Engineer: The target is a Lacticaseibacillus cysteine desulfurase, or possibly one domain of it: MALTETVKVLGDSKTYKLSPNVKRYTLMDTGFMRTKNGGFQMERALDPNSPFTSANKLRITVSKDLDKFSMSVTTANGLRAVDIFKSDKTAANVEQYNYVLENLLERQVLAVVD

The starting antibody Fv is: VH: QVQLQQSDAELVKPGASVKISCKASGYSSFFEQMHWAKQKPEQGLEWIGYIDAQSGITKYNEKFKGKATLTADKSSSTAYMQLNSLTSEDSAVYFCKRDFRHHWGQGTTLTVSS VL: DIQMTQSPASLSVSVGETVTITCRASENIEEGIAWYQQKQGKSPQLLVYAASRLKDGVPSRFSGSGSGTQYSLKINSLQSEDFGSYYCQHSYDYPLTFGGGTRLEIK

Predicted structure:
Amino acid sequence: MALTETVKVLGDSKTYKLSPNVKRYTLMDTGFMRTKNGGFQMERALDPNSPFTSANKLRITVSKDLDKFSMSVTTANGLRAVDIFKSDKTAANVEQYNYVLENLLERQVLAVVD
Amino acid sequence: QVQLQQSDAELVKPGASVKISCKASGYSSFFEQMHWAKQKPEQGLEWIGYIDAQSGITKYNEKFKGKATLTADKSSSTAYMQLNSLTSEDSAVYFCKRDFRHHWGQGTTLTVSS
Amino acid sequence: DIQMTQSPASLSVSVGETVTITCRASENIEEGIAWYQQKQGKSPQLLVYAASRLKDGVPSRFSGSGSGTQYSLKINSLQSEDFGSYYCQHSYDYPLTFGGGTRLEIK
């Protein structure tokens, strides 16, 4: 996945950017892990109460210099993008997605681009 | 509303192993990184490491590699820390905590005595 | 490893006094520091994160400040419930080390 300055997740109406206030500790405090390349990555299942590992997941990758990122929702194996906004079947995924994104906005990891 | 419930105090002999549990419950059943810390009565806190329940990825303080093994069960929202080859230096209170909310478990007292 | 040097190690003070506890990081941690309060026999409780942000529900007599390598927790007009131990912890890089702690006792 290419890292860019702005990201719009498939089917989402909002476009996001990294917050101008993002720092290494902000990422560490919000569940990101250091990657081998020196960047940061988080993954979250969008149905954490499921007893199965087939849940759609949110993945966010941030560059080492904190200037570019990628963000996508995929199937559990990460191989296909999923539009969770298209169907009532994924309403629970949207709720969890919104919960995570609201936290990342509040903690100044991301900001909305209008 | 989020609670971390740790397993009961343990009294064990030197050389044994113990497995401490930390169950997340409440409205935020979203299981993220689970961190562990050690506190001896007359000493401060030491960070042991974390496990990311989604990926199974662990990170250890080098001081605890080989001593502690972190695992998680996504279906029960429970993280575990196994401590091996116990000595009196392992007698301490052990805490789990979440990365998002900085909630701590109540602590599990481990006493290693001959 | 980033070392957190916390001082003082202990302090005896009276209710109503103002207390300052300091942590010095061995390198720049870019405000990635949290402060915890721990009562005897209890787990730590978050007071301040991101150097200066007060956790919801924490009394406004608590404040955090600092940048770079120098950080402080200040308690204005100390109350009887404020006695206990205090710890800083950085979240800049692994391992996420704690300061050595400050025991705050009633005089």
């Amino acid at each position: 996945m290419a890292l860019t300055e702005t990201v719009k997740v498939l089917g989402d109406s909002k476009t996001y950017k990294l917050s101008p206030n993002v720092k290494r500790y902000t990422l560490m405090d919000t569940g990101f892990m250091r990657t081998k390349n020196g960047g940061f990555q988080m993954e979250r299942a969008l149905d954490p109460n499921s007893p199965f590992t087939s849940a759609n997941k949110l993945r966010i990758t941030v560059s080492k210099d904190l200037d570019k990122f990628s963000m996508s929702v995929t199937t559990a194996n990460g191989l296909r993008a999923v539009d969770i906004f298209k169907s009532d079947k994924t309403a629970a995924n949207v709720e969890q997605y919104n919960y995570v994104l609201e936290n990342l906005l509040e903690r100044q990891v991301l900001a909305v681009v209008d | 509303q989020v609670q971390l419930q740790q397993s009961d105090a343990e009294l064990v002999k030197p050389g044994a192993s113990v497995k401490i549990s930390c169950k997340a419950s409440g409205y935020s059943s979203f299981f993220e990184q689970m961190h562990w810390a050690k506190q001896k009565p007359e000493q401060g806190l030491e960070w042991i490491g974390y496990i990311d329940a989604q990926s199974g990825i662990t990170k250890y303080n080098e001081k605890f590699k080989g001593k502690a093994t972190l695992t998680a069960d996504k279906s029960s929202s429970t993280a575990y820390m196994q401590l091996n080859s116990l000595t009196s230096e392992d007698s301490a209170v052990y805490f789990c905590k979440r990365d998002f909310r900085h909630h701590w478990g109540q602590g599990t007292t481990l006493t290693v005595s001959s | 490893d980033i070392q957190m040097t916390q001082s003082p190690a202990s302090l005896s003070v009276s209710v109503g006094e103002t207390v300052t506890i300091t942590c010095r990081a061995s390198e720049n941690i870019e405000e990635g520091i949290a402060w915890y309060q721990q009562k005897q026999g209890k787990s730590p409780q978050l007071l301040v994160y991101a150097a200066s942000r007060l956790k919801d529900g924490v009394p406004s007599r608590f404040s955090g400040s600092g940048s770079g390598t120098q950080y402080s927790l200040k308690i204005n007009s100390l109350q009887s419930e404020d006695f206990g131990s205090y710890y800083c912890q950085h979240s800049y890089d692994y391992p996420l080390t704690f300061g050595g702690g400050t025991r705050l006792e009633i005089k």

Where does it sit?

Analyst: The heavy chain meets target residues T30 to M33, R44, A45, Y99 and N103, while the light chain covers K23 to Y25, M28, D29, R34, R107 and Q108. Antibody residues carry H: or L: and are numbered sequentially along each chain; target residues have no prefix. All structures and binding outcomes here are computed, not measured.

Engineer: What happens with H:R101→H and L:G32→E?

Analyst: The variant is predicted to bind far worse than the start. H:R101 originally hydrogen-bonds to Y99, and L:G32 grazes Y25. Histidine has less reach and glutamate needs more room, but no reliable pose emerges to test either explanation.

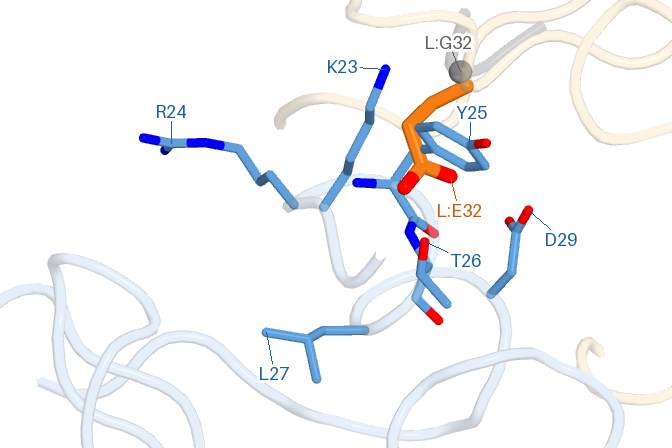
L:G32→E is overlaid on the earlier pose near K23 to L27 and D29, with the old side chain gray, the new orange and target residues blue. Here and below, any dashes link polar atoms that lie close in one sampled model; some don't hold up in repeat predictions, and the text doesn't count them.

Engineer: And H:E32→Y, H:S55→P, H:R101→S and L:G32→Y?

Analyst: Together they are predicted to be very harmful. They remove the salt bridge from H:E32 to R44 and the arginine that reaches Y99, and alter slight contacts with M33 and Y25. The complex cannot be placed confidently, so the cause stays open.

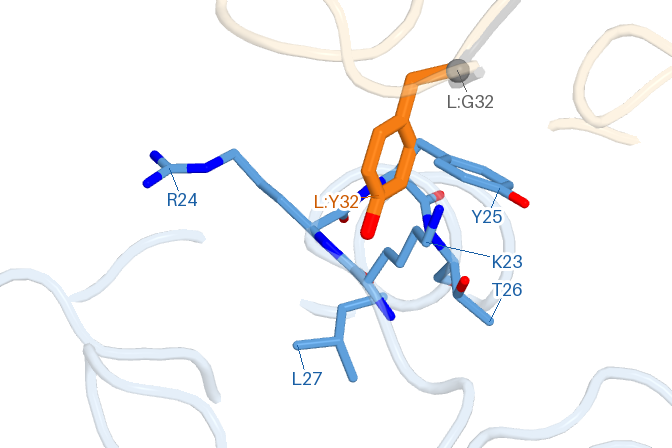
L:G32→Y is overlaid on the earlier pose beside K23 to L27.

Engineer: What about L:E30→S, L:R53→N, L:S91→L and L:D93→E?

Analyst: This is expected to be a much weaker binder. At the start, L:R53 hydrogen-bonds to Q108, L:S91 hydrogen-bonds to D29, and L:D93 pairs with R34. Disturbing them all at once may be too much, though the new pose is too uncertain to tell.

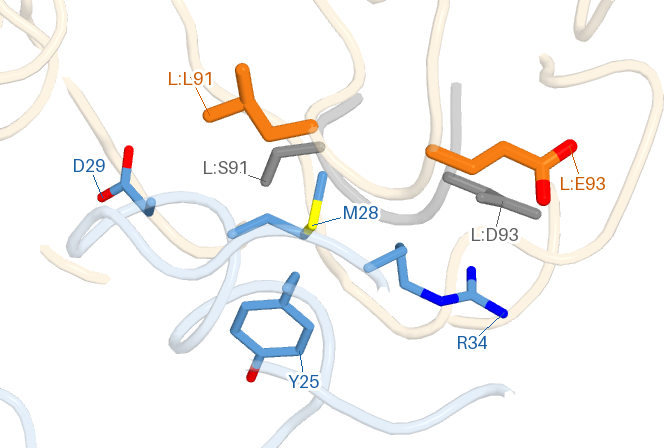
L:S91→L and L:D93→E appear with Y25, M28, D29 and R34.

Engineer: How do H:Q33→F and L:S91→M fare?

Analyst: The variant is predicted to bind better and becomes the best design so far. H:Q33 only brushes G31 to M33, whereas phenylalanine packs against T30. Methionine trades the serine's bond to D29 for packing on Y25. Added nonpolar contact plausibly helps, but the pose also shifts, bringing H:K74 to D47 and P48 and taking H:D52 and H:I57 off M33.

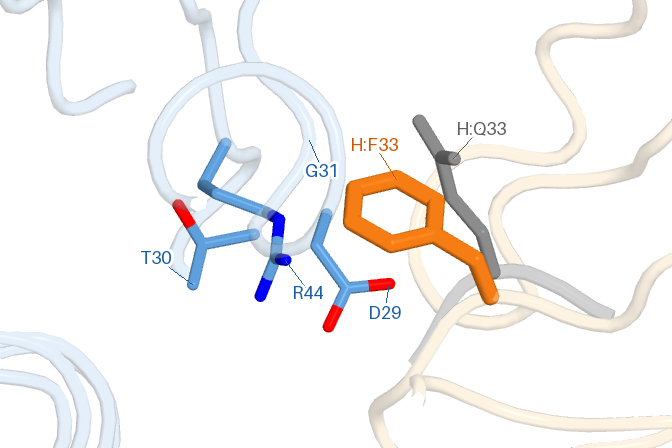
H:Q33→F is shown near D29 to G31 and R44, with the old binder overlaid on the new pose.

Engineer: From there, what do H:F31→V and H:F33→Y do?

Analyst: They are predicted to be harmful, so neither stays. Position H:31 has no stable contact either way. The ring at H:33 moves from T30 to G31, and H:K74 loses D47 and P48. The added hydroxyl may fit poorly, but valine could also affect the loop.

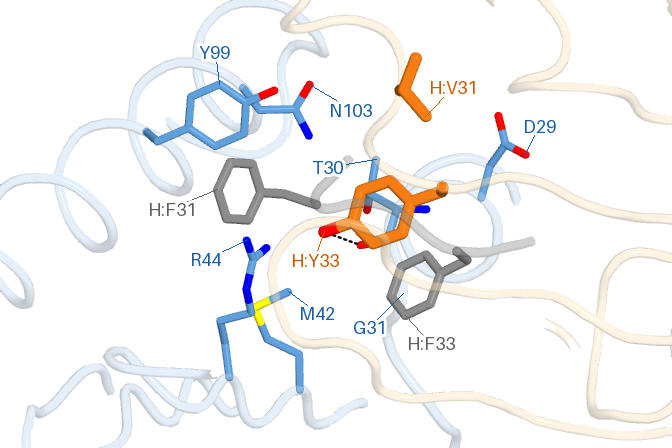
H:F33→Y and H:F31→V appear with D29 to G31, M42, R44, Y99 and N103.

Engineer: And H:Y50→F with L:G32→Y?

Analyst: That pair is expected to give a far weaker binder. Beforehand, H:Y50 rests on M33 and L:G32 just reaches Y25; afterwards there is no dependable pose. Every replacement of this glycine so far has gone the same way, suggesting limited room, though none comes alone.

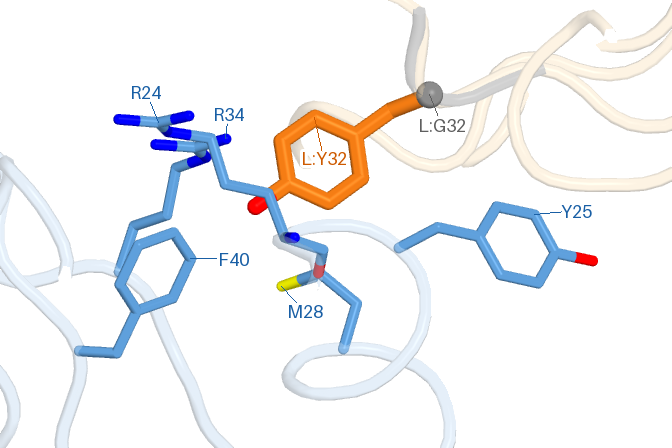
L:G32→Y is overlaid on the earlier pose near R24, Y25, M28, R34 and F40.

Engineer: What if H:Y50→F comes with H:S28→F?

Analyst: Now the design is predicted to bind better, and both edits carry forward. Where serine makes no lasting contact, H:F28 lies against Q96 and Y99, a helix surface that an aromatic ring can cover. H:F50 keeps the M33 contact, which points to L:G32→Y as the likelier problem in the previous variant. The pose shifts too, adding packing from H:F33 to M33 and from H:Q54 to R44 and A45.

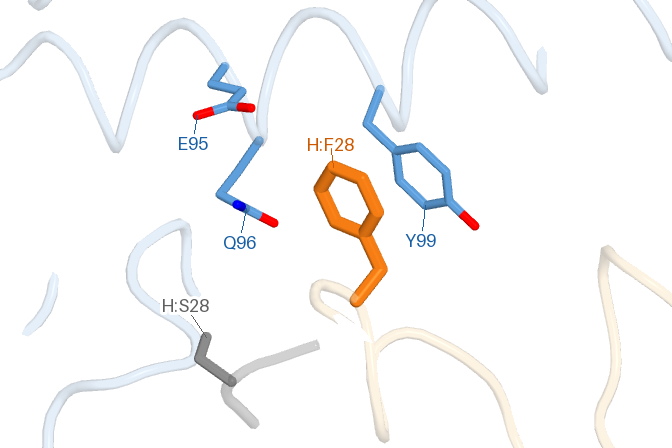
H:S28→F is shown by E95, Q96 and Y99, with the old binder overlaid on the new pose.

Engineer: What comes of H:F28→S, L:M91→S, L:Y92→R and L:D93→T?

Analyst: The combination is predicted to be severely harmful. It removes the ring on Q96 and Y99, the methionine on Y25, M28 and D29, and the tyrosine on R24. Arginine there might also repel R24. With no trustworthy pose, these remain guesses.

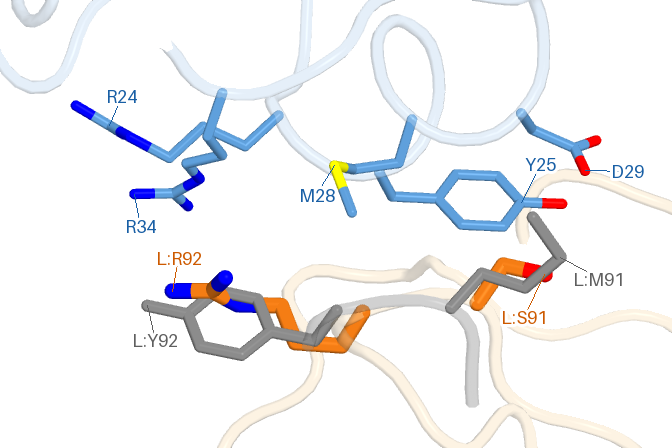
L:Y92→R and L:M91→S appear with R24, Y25, M28, D29 and R34.

Engineer: How about H:F100→L and H:R101→T?

Analyst: This variant is expected to be a weaker binder than the best design so far. Leucine keeps the T30 packing and backbone bond to R107 but misses N103. Threonine loses the arginine's hydrogen bond to N103 and salt bridge with E106. Both side chains seem too short to reach as far along this helix.

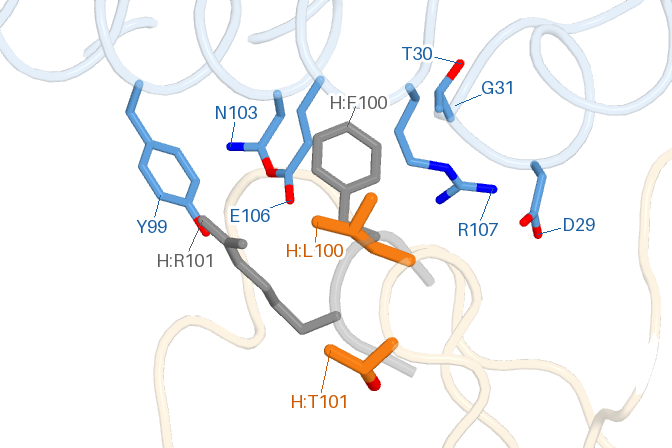
H:F100→L and H:R101→T appear with D29 to G31, Y99, N103, E106 and R107.

Engineer: And H:F28→W with H:D99→Y?

Analyst: They are predicted to make binding worse. Tyrosine packs on D29, replacing an aspartate uncomfortably near that like charge, which looks favorable. But tryptophan loses Q96 and Y99, and H:H102 loses its bond to D29. Either large ring may be a poor fit.

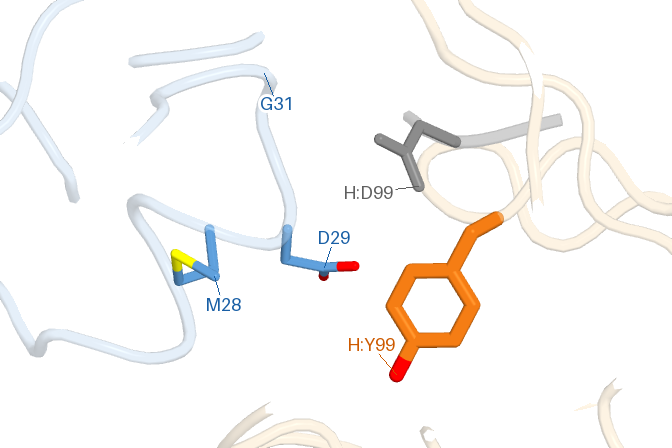
H:D99→Y appears with M28, D29 and G31.

Engineer: What about H:F31→L and L:E30→D?

Analyst: These are predicted to be helpful, giving a new best design so far. By now H:F31 packs on Q96 and Y99 and bonds to R44 through its backbone. Leucine instead packs on R44, Y99 and V100, so its branched shape may nestle better. Neither acid at L:30 holds a steady contact here, leaving that edit's role unexplained.

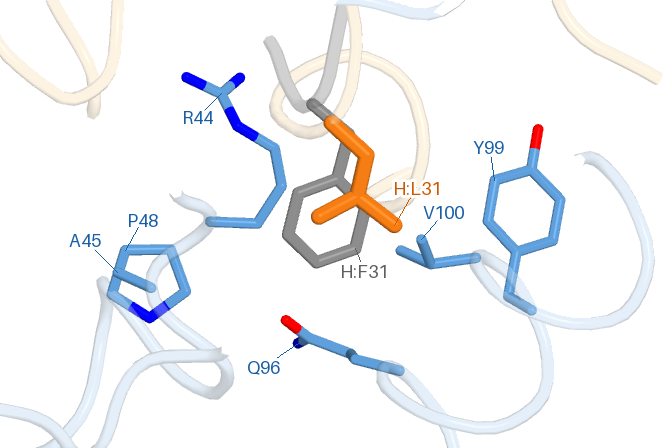
H:F31→L appears with R44, A45, P48, Q96, Y99 and V100.

Engineer: What does H:F100→L do alongside L:Y49→K?

Analyst: The result is expected to be a much weaker binder. Leucine again misses N103, and the backbone bond to D29 disappears. In the framework, L:Y49 packs on Y25, whereas lysine ends up near the positive R107. Lost packing and repulsion probably add together.

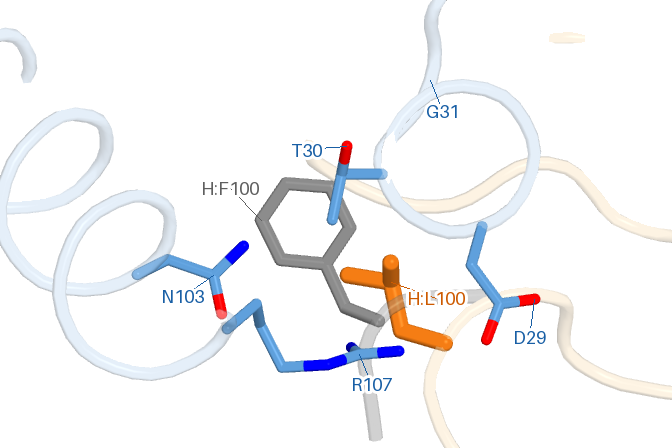
H:F100→L appears with D29 to G31, N103 and R107.

Engineer: And H:F33→Y with L:D93→N?

Analyst: Binding is predicted to be far worse. Tyrosine keeps the G31 and M33 packing and even hydrogen-bonds to the G31 backbone, but H:I57 leaves M33, and H:F100 and H:H102 lose contacts with D29. Asparagine gives up a negative charge loosely touching R24 and R34. An extra hydrogen bond need not offset changes around it, although these contacts hardly explain so large a drop.

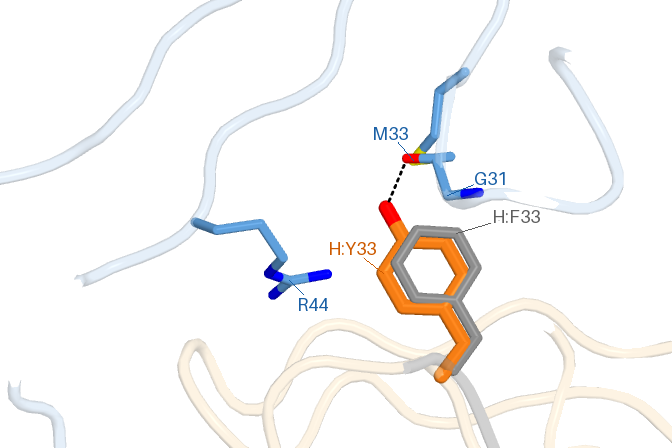
H:F33→Y appears with G31, M33 and R44.

Engineer: What about H:A53→P, H:D99→M, L:I33→L and L:R53→K?

Analyst: This is expected to be a stronger binder, and all the edits are kept. The aspartate packs only on D29, while methionine extends across D29, T30 and G31 and bonds to R107 through its backbone. A neutral, flexible chain may suit this acidic spot better than aspartate or a rigid ring. H:P53 and L:L33 make no stable contact, and L:K53 exchanges a bond to the N21 backbone for glancing contact with E106 and Q108. No single edit can take the credit.

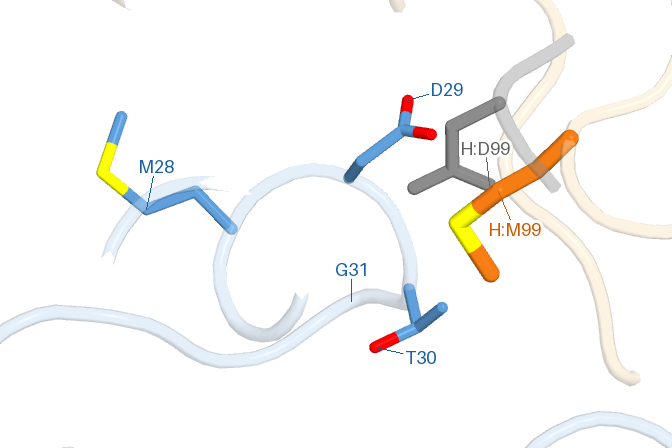
H:D99→M appears with M28 to G31.

Engineer: How do H:Q54→L and L:A50→S turn out?

Analyst: The pair is predicted to be harmful and is dropped. Glutamine packs on R44 and A45 and hydrogen-bonds to the A45 backbone; leucine retains only the A45 packing. Serine moves from the edge of Q108 onto Y25, while H:R98 loses its bond to Y99. The exposed backbone at A45 probably prefers a polar partner.

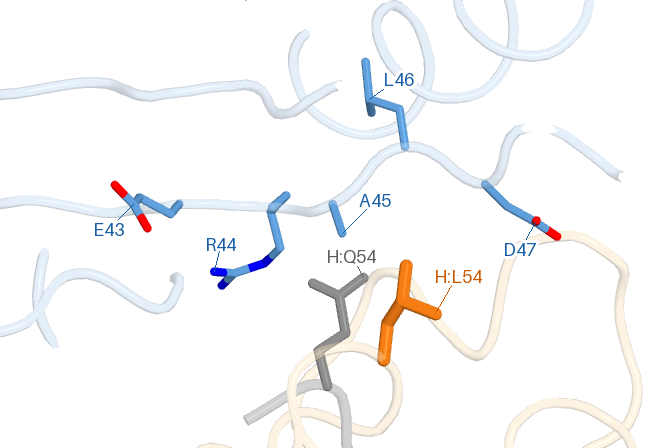
H:Q54→L appears with E43 to D47.

Engineer: Which design is best overall?

Analyst: The one combining H:S28→F, H:F31→L, H:Q33→F, H:Y50→F, H:A53→P, H:D99→M, L:E30→D, L:I33→L, L:R53→K and L:S91→M. It is predicted to bind far better than the start, with a confidently modelled interface: VH: QVQLQQSDAELVKPGASVKISCKASGYFSFLEFMHWAKQKPEQGLEWIGFIDPQSGITKYNEKFKGKATLTADKSSSTAYMQLNSLTSEDSAVYFCKRMFRHHWGQGTTLTVSS VL: DIQMTQSPASLSVSVGETVTITCRASENIDEGLAWYQQKQGKSPQLLVYAASKLKDGVPSRFSGSGSGTQYSLKINSLQSEDFGSYYCQHMYDYPLTFGGGTRLEIK

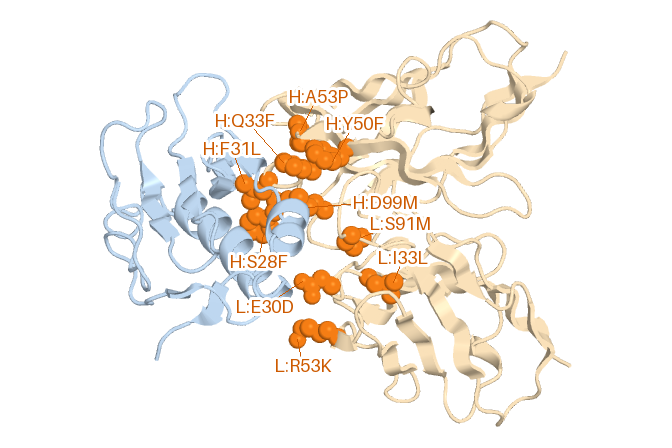
The final complex shows the target in pale blue, the binder in pale orange and side chains differing from the start as orange spheres.

Engineer: So what does this target want from a binder?

Analyst: The predictions favor nonpolar cover for the helix around Q96 and Y99, from H:Y27, H:F28, H:F30 and H:L31. Across D29 to M33 they favor H:F33, a flexible H:M99, and H:F100, whose ring also reaches N103. Polar partners complete the site: H:E32, H:R98 and H:R101 bond to Y99, H:Q54 to the A45 backbone, H:D52 to R44, L:D30 to K23, and L:Y49 to E106. L:Y92 and L:Y94 cover Y25 and M28.

They disfavor enlarging L:G32, shortening H:F100 or H:R101, tyrosine at H:33, tryptophan at H:28, leucine at H:54, and a positive charge at L:49 near R107. Since edits always come in groups, each preference is an inference, firmest where it recurs.